User: How can a nanobody grip a surface where greasy helical side chains lie beside strands, loops and scattered charges? The target is the HicB-like antitoxin of toxin-antitoxin system domain-containing protein from Pseudomonas, possibly a single domain.

Target: MHYPIIIEWGDERTAPGIEIPDIPGAVTAGATFEEAYDAAIEIVQTLLQKIRAEGLQIPLPTSVNKHRDNPEFAGRGWGMLKI

Starting nanobody: EVQLVESGGGLVQPGGSLRLSCAASGRTDSIKVMAWFRQAPGQEREFVAGIILSARRELYADSVRGRFTNSRDNSKNTLYLQMNSLRAEDTAVYYCAAGDRNAVSVYYYGILFDYWGQGTLVTVSS

Here is the predicted structure of the unmutated complex.
Amino acid sequence: MHYPIIIEWGDERTAPGIEIPDIPGAVTAGATFEEAYDAAIEIVQTLLQKIRAEGLQIPLPTSVNKHRDNPEFAGRGWGMLKI
Amino acid sequence: EVQLVESGGGLVQPGGSLRLSCAASGRTDSIKVMAWFRQAPGQEREFVAGIILSARRELYADSVRGRFTNSRDNSKNTLYLQMNSLRAEDTAVYYCAAGDRNAVSVYYYGILFDYWGQGTLVTVSS
Repeated sequence: MHYPIIIEWGDERTAPGIEIPDIPGAVTAGATFEEAYDAAIEIVQTLLQKIRAEGLQIPLPTSVNKHRDNPEFAGRGWGMLKI
Repeated sequence: EVQLVESGGGLVQPGGSLRLSCAASGRTDSIKVMAWFRQAPGQEREFVAGIILSARRELYADSVRGRFTNSRDNSKNTLYLQMNSLRAEDTAVYYCAAGDRNAVSVYYYGILFDYWGQGTLVTVSS
């Protein structure tokens, strides 16, 4: 599965980070983007396993284009998280 | 091995402010994320605010965004929650939580947070 991600590259005041719109409230960060990305893989796998264990439907990935139509995400950088 | 102690709760009028503190002790070098949760009587515990410590990256619940601010004092291993413009619906027991992952989520928090404080009561009332 491929989840769209919002990439925050960071600057001298903030570290790089990732938001995952299809998994509400999931945010990761790291000293590098690679750390944030690795944390995102781990947290998504863990959350999906817990959702399935509770007998709930997992949140399915949607397209980047669908999220780009949301004004809250205007001007954001996008990537994909392969699970 | 990590102990969290909240303080700063109390009675405050609507529109008022409080500053909560969470002092961490023990093996605090393993802590990568800290957060505040709250639970009102008869309600589920809900996420309030969180911070990924090494990255200084913060997340806030929509209900508190713009009113509550995390801050920390690294020399004291203390997380603060500045709560402004308090409302009656902010009345709850506030819990500090900590975990060893570089991640925060408003849902499914039991996996991300291994350590919890005992809570501090905030009452917003006339």

Reply: It has to cover nonpolar surface while compensating any polar groups it strips of water. The starting design has no dependable modelled pose. All structures and binding effects here are computed predictions, not experimental findings. Numbering runs sequentially along each chain, without an antibody scheme, and residues belong to the nanobody unless I assign them to the target.

User: Does changing Val104 to Leu and Ser105 to Ile, both in CDR3, tighten its hold?

Reply: Seemingly yes, in the prediction. A pose emerges in which Leu104 forms a backbone hydrogen bond with target Val27, and Ile105 packs against target Ala26 and Ile43. Replacing a hydroxyl with hydrocarbon plausibly suits that nonpolar patch, though the changes share the credit. This becomes the working design.

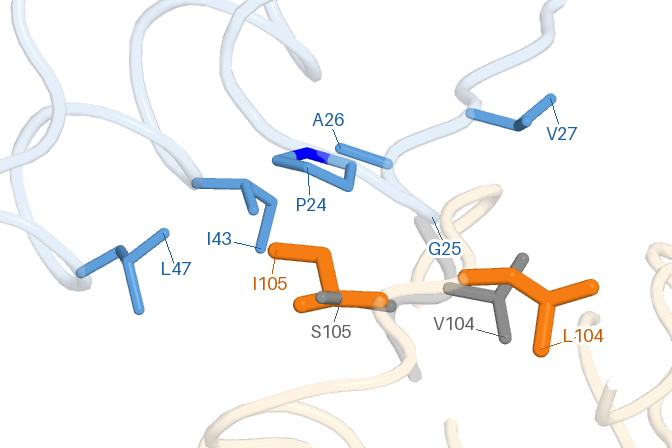
Val104 to Leu and Ser105 to Ile near target Ala26, Val27 and Ile43, with old side chains gray, new ones orange and target residues blue. The close-ups each come from a single predicted structure, whose polar contacts are dashed; a bond that most other predictions lack is treated as absent in the text.

User: Verdict on Lys32 to Tyr, Ser54 to Arg and Leu112 to Ile?

Reply: Predicted neutral, so none is kept. Position 32 in CDR1 makes no lasting contact either way, Arg54 in CDR2 loses serine's faint touch on target Ala15, and Ile112 in CDR3 sits somewhat more snugly against target Ile43.

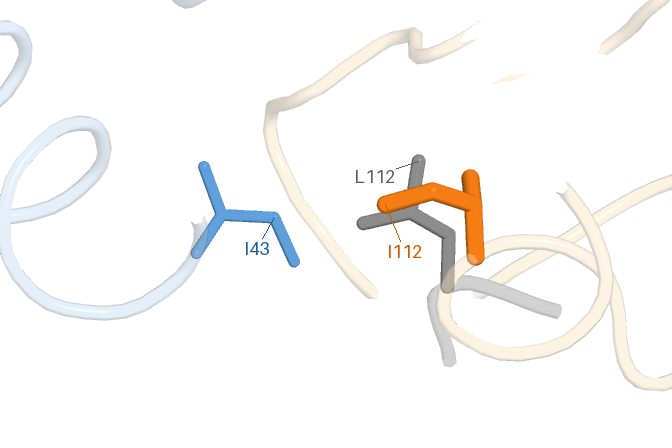
Leu112 to Ile beside target Ile43.

User: Does binding rise after Ala55 to Leu and Ile111 to Ser?

Reply: No, predicted binding falls. Leu55 in CDR2 presses on target Ala15 and Ala29, which alanine only grazed, and Arg57 trades packing for a salt bridge with target Glu8. However, Ser111 in CDR3 abandons isoleucine's contacts with target Thr46 and Leu47. Either change could be responsible, and both are dropped.

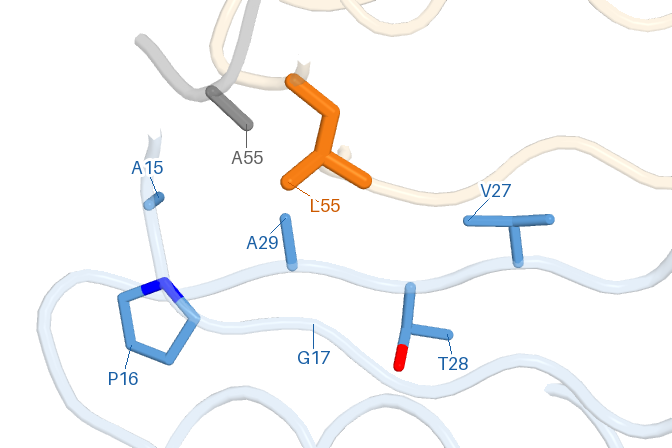
Ala55 to Leu near target Ala15 and Ala29.

User: Which way do Ala103 to Phe, Leu104 to Trp and Tyr107 to Phe push binding?

Reply: Sharply downward in the prediction, leaving no reliable pose. Ala103 nestles against target Thr28 and Ile43, Leu104 bonds to the target strand, and Tyr107 only skims the surface. New rings at 103 and 104 may disrupt that close approach.

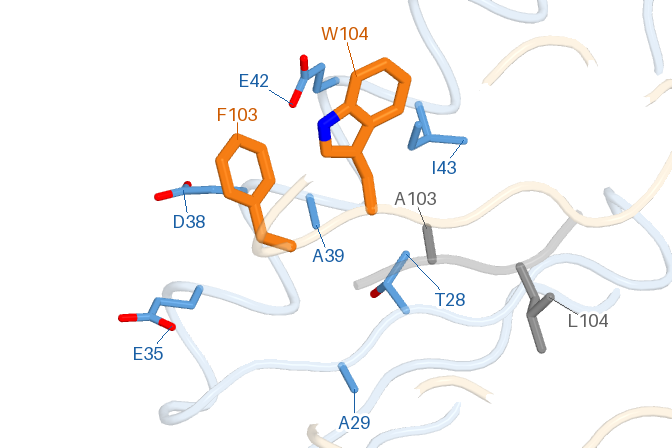
Ala103 to Phe and Leu104 to Trp, overlaid on the earlier pose near target Thr28, Ala39 and Ile43.

User: With Ile52 to Arg and Ser54 to Glu, does the variant bind less well than the working design?

Reply: Yes, less well by prediction, and its placement becomes uncertain. Ile52 in CDR2 normally covers target Val27, Thr28 and Ala29, while Ser54 contributes little contact. That uncharged stretch probably suits isoleucine better than a bulkier replacement, although Glu54 may share the blame.

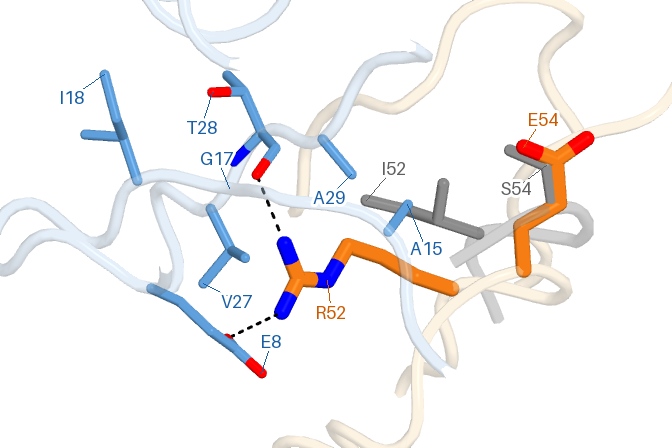
Ile52 to Arg and Ser54 to Glu near target Ala15, Val27, Thr28 and Ala29.

User: How do Tyr108 to Lys and Ile111 to Asn affect binding?

Reply: They leave predicted binding about as is. Lys108 in CDR3 gives up tyrosine's packing on target Leu47, Lys50, Ile51 and Glu54, plus its hydrogen bond to that glutamate. Asn111 merely brushes target Lys50. Perhaps the neighbors compensate, since Tyr107 now reaches target Ile51 and Pro59, and Tyr109 reaches target Leu56. The working design stands.

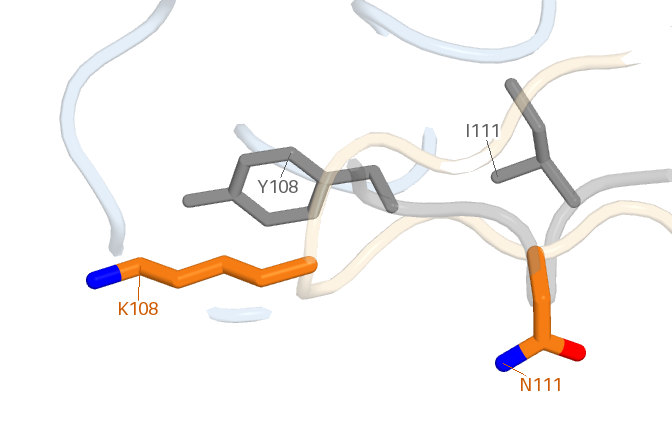
Tyr108 to Lys and Ile111 to Asn, with the old binder overlaid on the new pose and no target residue close enough to draw.

User: Does the variant with Asn102 to Ser and Leu104 to Asn hold on more tightly?

Reply: Seemingly not; its predicted grip loosens and no clear pose remains. The original CDR3 residues make backbone hydrogen bonds with target Ala29 and Val27, respectively, and Asn102 also packs against that alanine. The replacements keep the same backbone groups, so side chains may help position the loop.

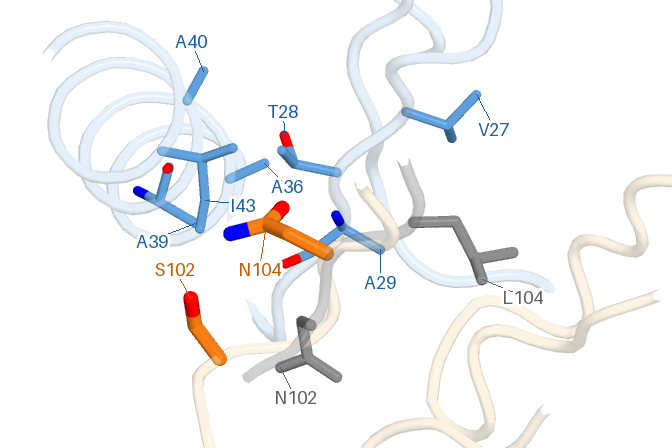
Asn102 to Ser and Leu104 to Asn, overlaid on the earlier pose near target Val27 and Ala29.

User: Verdict on Ser54 to Lys, Ala103 to Arg and Leu104 to Ile?

Reply: Strongly detrimental in the prediction, with no trustworthy pose. Arginine puts a long, charged chain where alanine's methyl meets target Thr28 and Ile43, a likely misfit. Isoleucine also branches close to the bonding backbone at 104, so the cause is not isolated.

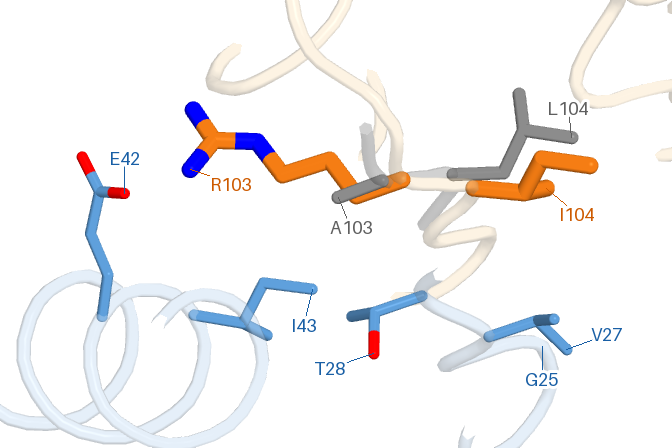
Ala103 to Arg and Leu104 to Ile near target Val27, Thr28 and Ile43.

User: Does binding rise after Ala55 to Gln, Arg57 to Tyr and Asn102 to Lys?

Reply: No, it is predicted to fall, without a settled pose. Arg57 in CDR2 lies against target Glu8 and hydrogen-bonds to the backbone of target Ala15. Tyrosine lacks its complementary charge, which may matter, as may disturbing Ala55 and Asn102 beside target Ala29.

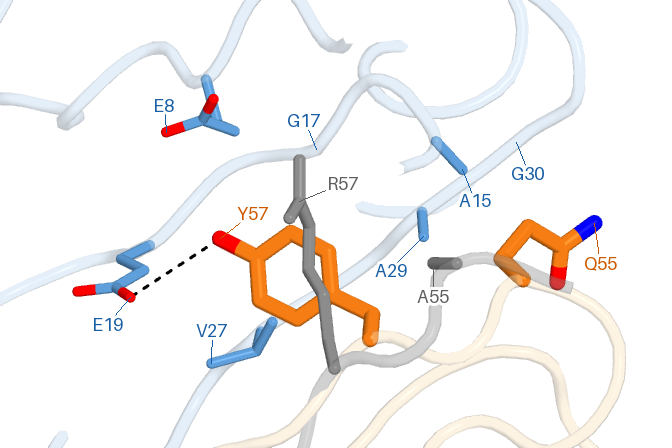
Ala55 to Gln and Arg57 to Tyr near target Glu8, Ala15 and Glu19.

User: In which direction do Ser54 to Ile and Ala55 to Gly move binding?

Reply: Upward, by prediction. Where serine only grazed target Ala15, Ile54 covers target Ala29, Gly30 and Ala31, small residues that let hydrocarbon approach closely. Gly55 still brushes target Thr14 and Ala15, and its flexibility may help the loop settle. Arg57 gains packing on target Ala29, and Leu104 on target Val27. Both changes enter the working design.

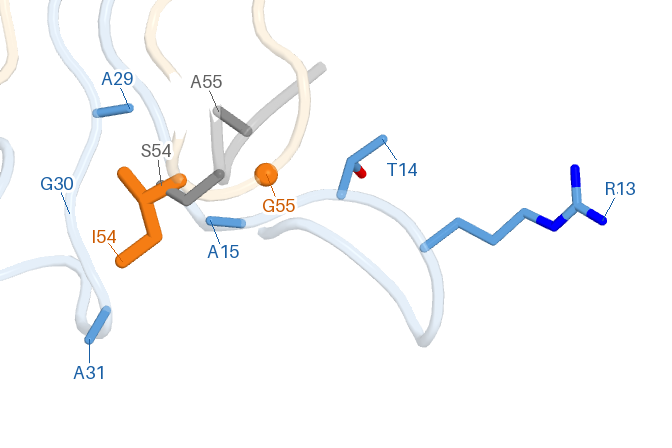
Ser54 to Ile and Ala55 to Gly near target Ala15, Ala29, Gly30 and Ala31.

User: Do Val106 to Ser and Tyr107 to Asn make it bind less well?

Reply: No, about as well in the prediction. Ser106 in CDR3 loses valine's packing but keeps the backbone hydrogen bond with target Gly25. Asn107 bonds to the backbone of target Pro24, which tyrosine only skimmed. Gains and losses elsewhere seem to cancel, and the pair is set aside.

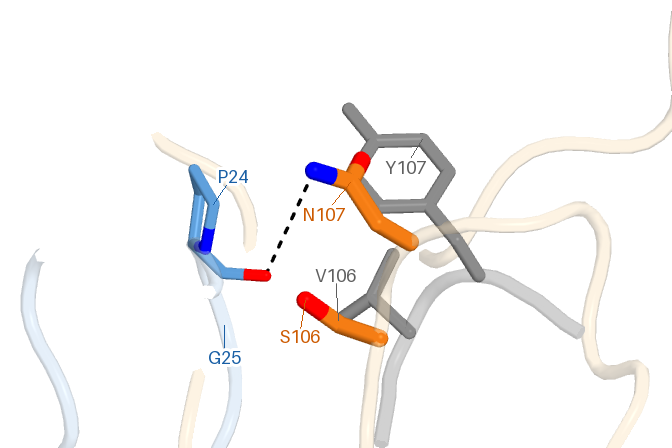
Val106 to Ser and Tyr107 to Asn beside target Pro24 and Gly25.

User: What do Ile54 to Leu and Asn102 to Gly do to binding?

Reply: They erode predicted binding severely. Leu54 shifts from target Ala29 to Ala15 while retaining target Gly30 and Ala31. Gly102 keeps the backbone bond with target Ala29, but Ile111 leaves target Ile43. These modest differences hardly explain the drop, though glycine might slacken CDR3.

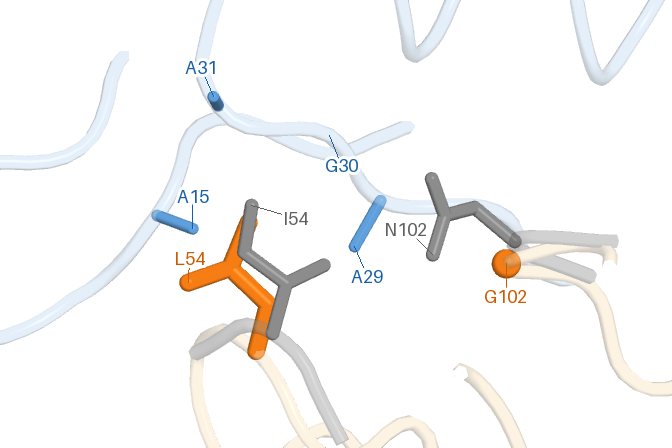
Ile54 to Leu and Asn102 to Gly near target Ala15, Ala29, Gly30 and Ala31.

User: Do Tyr107 to Asn and Leu112 to Thr give a tighter grip?

Reply: Seemingly not; the modelled grip stays similar, and neither is adopted. Asn107 just touches target Pro24. Thr112 packs against target Ile43 as leucine did, suggesting that a smaller, partly polar side chain suffices there.

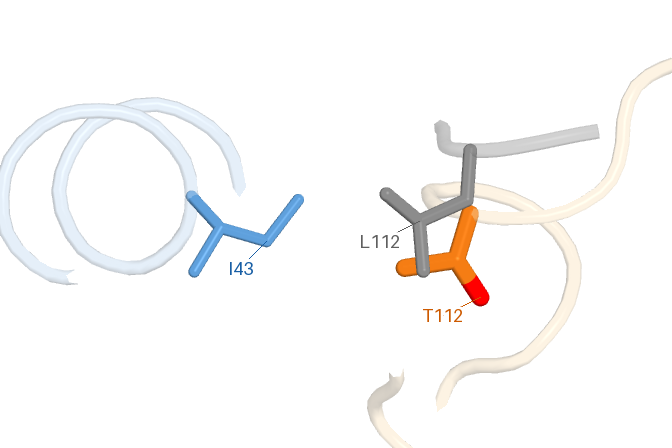
Leu112 to Thr beside target Ile43.

User: Verdict on Arg101 to Tyr, Ala103 to Ser and Tyr108 to Phe?

Reply: Predicted to be very detrimental. Tyr101 in CDR3 exchanges a salt bridge with target Glu42 for packing on target Ile43. Ser103 brings a hydroxyl against that same isoleucine. Phe108 still covers target Leu47 and Ile51 but cannot hydrogen-bond to target Glu54, and Val106 loses its backbone bond with target Gly25. The polar losses may add up.

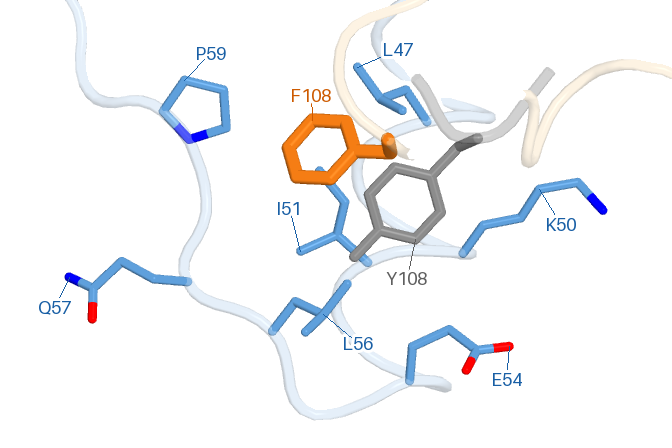
Tyr108 to Phe near target Leu47, Ile51, Glu54 and Leu56.

User: Does binding rise after Leu59 to Val and Tyr108 to Trp?

Reply: No, it stays flat in the prediction, so both are left out. Position 59 in CDR2 moves from target Gly25 to Val27. Trp108 spreads along the target helix to Leu56, perhaps offsetting the lost hydrogen bonds from position 108 to target Glu54 and from Val106 to target Gly25.

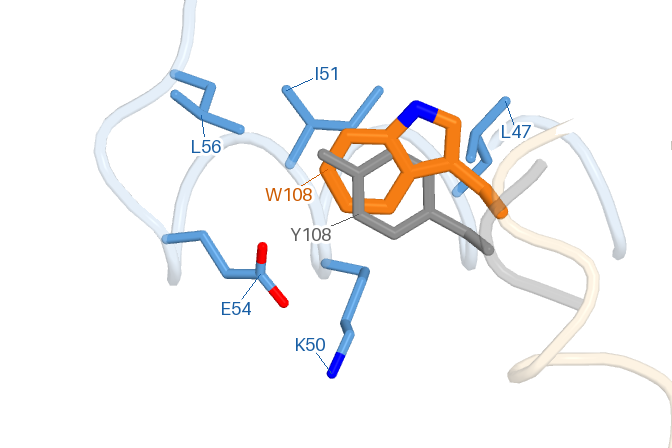
Tyr108 to Trp near target Leu47, Lys50, Ile51, Glu54 and Leu56.

User: Which way do Val106 to Ser, Tyr107 to Asn and Leu112 to Thr together push binding?

Reply: Upward in the prediction, and all three join the working design. Ser106 preserves the backbone bond with target Gly25, Asn107 lightly touches target Pro24, and Thr112 reaches target Leu47 as well as Ile43. Ala103 adds target Thr28 and Ile111 adds target Lys50, while Arg57 and Leu104 lose some packing. Both pairs tested earlier were neutral, so the smaller side chains may reseat CDR3 only in combination.

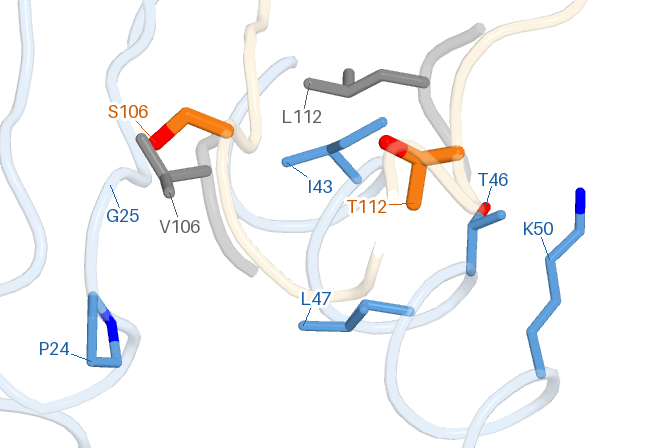
Val106 to Ser and Leu112 to Thr near target Gly25, Ile43 and Leu47, with the old binder overlaid on the new pose.

User: With Ile52 to Tyr, Leu59 to Val and Ile111 to Arg, does it bind less well?

Reply: Yes, far less well by prediction. Arg111 gains a salt bridge with target Glu54, and Tyr52 hydrogen-bonds to the backbone of target Val27. Yet Val59 loses its contact with that valine, and Ile54 lifts off target Ala29, Gly30 and Ala31. The bulkier tyrosine may displace CDR2, outweighing the new bonds.

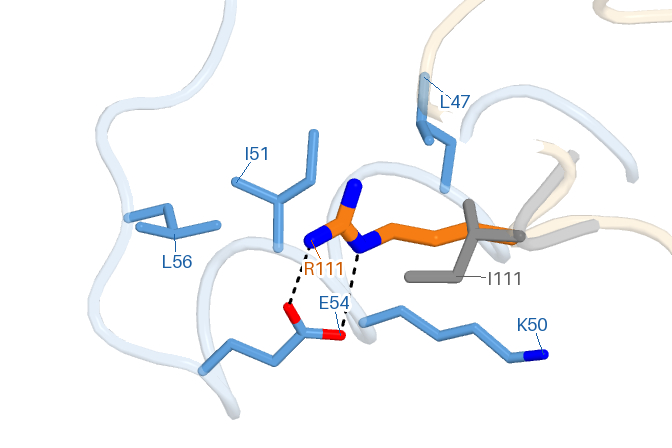
Ile111 to Arg near target Leu47, Lys50 and Glu54.

User: Which design comes out best, and what does this target want?

Reply: The best carries Ile54, Gly55, Leu104, Ile105, Ser106, Asn107 and Thr112. Its predicted binding is far better than the start's, with moderate confidence in the interface.

Final nanobody: EVQLVESGGGLVQPGGSLRLSCAASGRTDSIKVMAWFRQAPGQEREFVAGIILIGRRELYADSVRGRFTNSRDNSKNTLYLQMNSLRAEDTAVYYCAAGDRNALISNYYGITFDYWGQGTLVTVSS

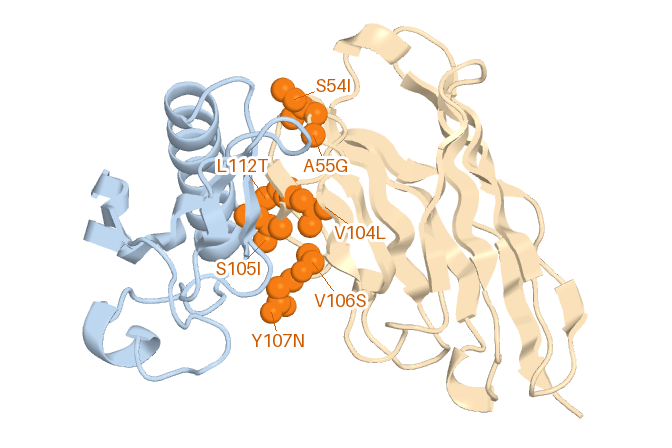
The final complex, with the target pale blue, the binder pale orange and side chains that differ from the start as orange spheres.

The predictions favor a CDR3 whose backbone pairs with target Ala29, Val27 and Gly25 through Asn102, Leu104 and Ser106. Beside it, they favor little Ala103, hydrophobic Ile105 and compact Thr112 against target Ile43, with the latter two also covering target Leu47. Tyr108 and Ile111 extend the helix contact, although both can be replaced without a predicted loss in some combinations.

In CDR2, they favor branched hydrocarbons at 52 and 54 over target Val27 through Ala31, glycine at 55, and positively charged Arg57, which finally pairs with target Glu19.

Because changes came in groups, the warnings are tentative: avoid bulk at 52, replacing Asn102 or Ala103, and sacrificing close packing for an extra salt bridge.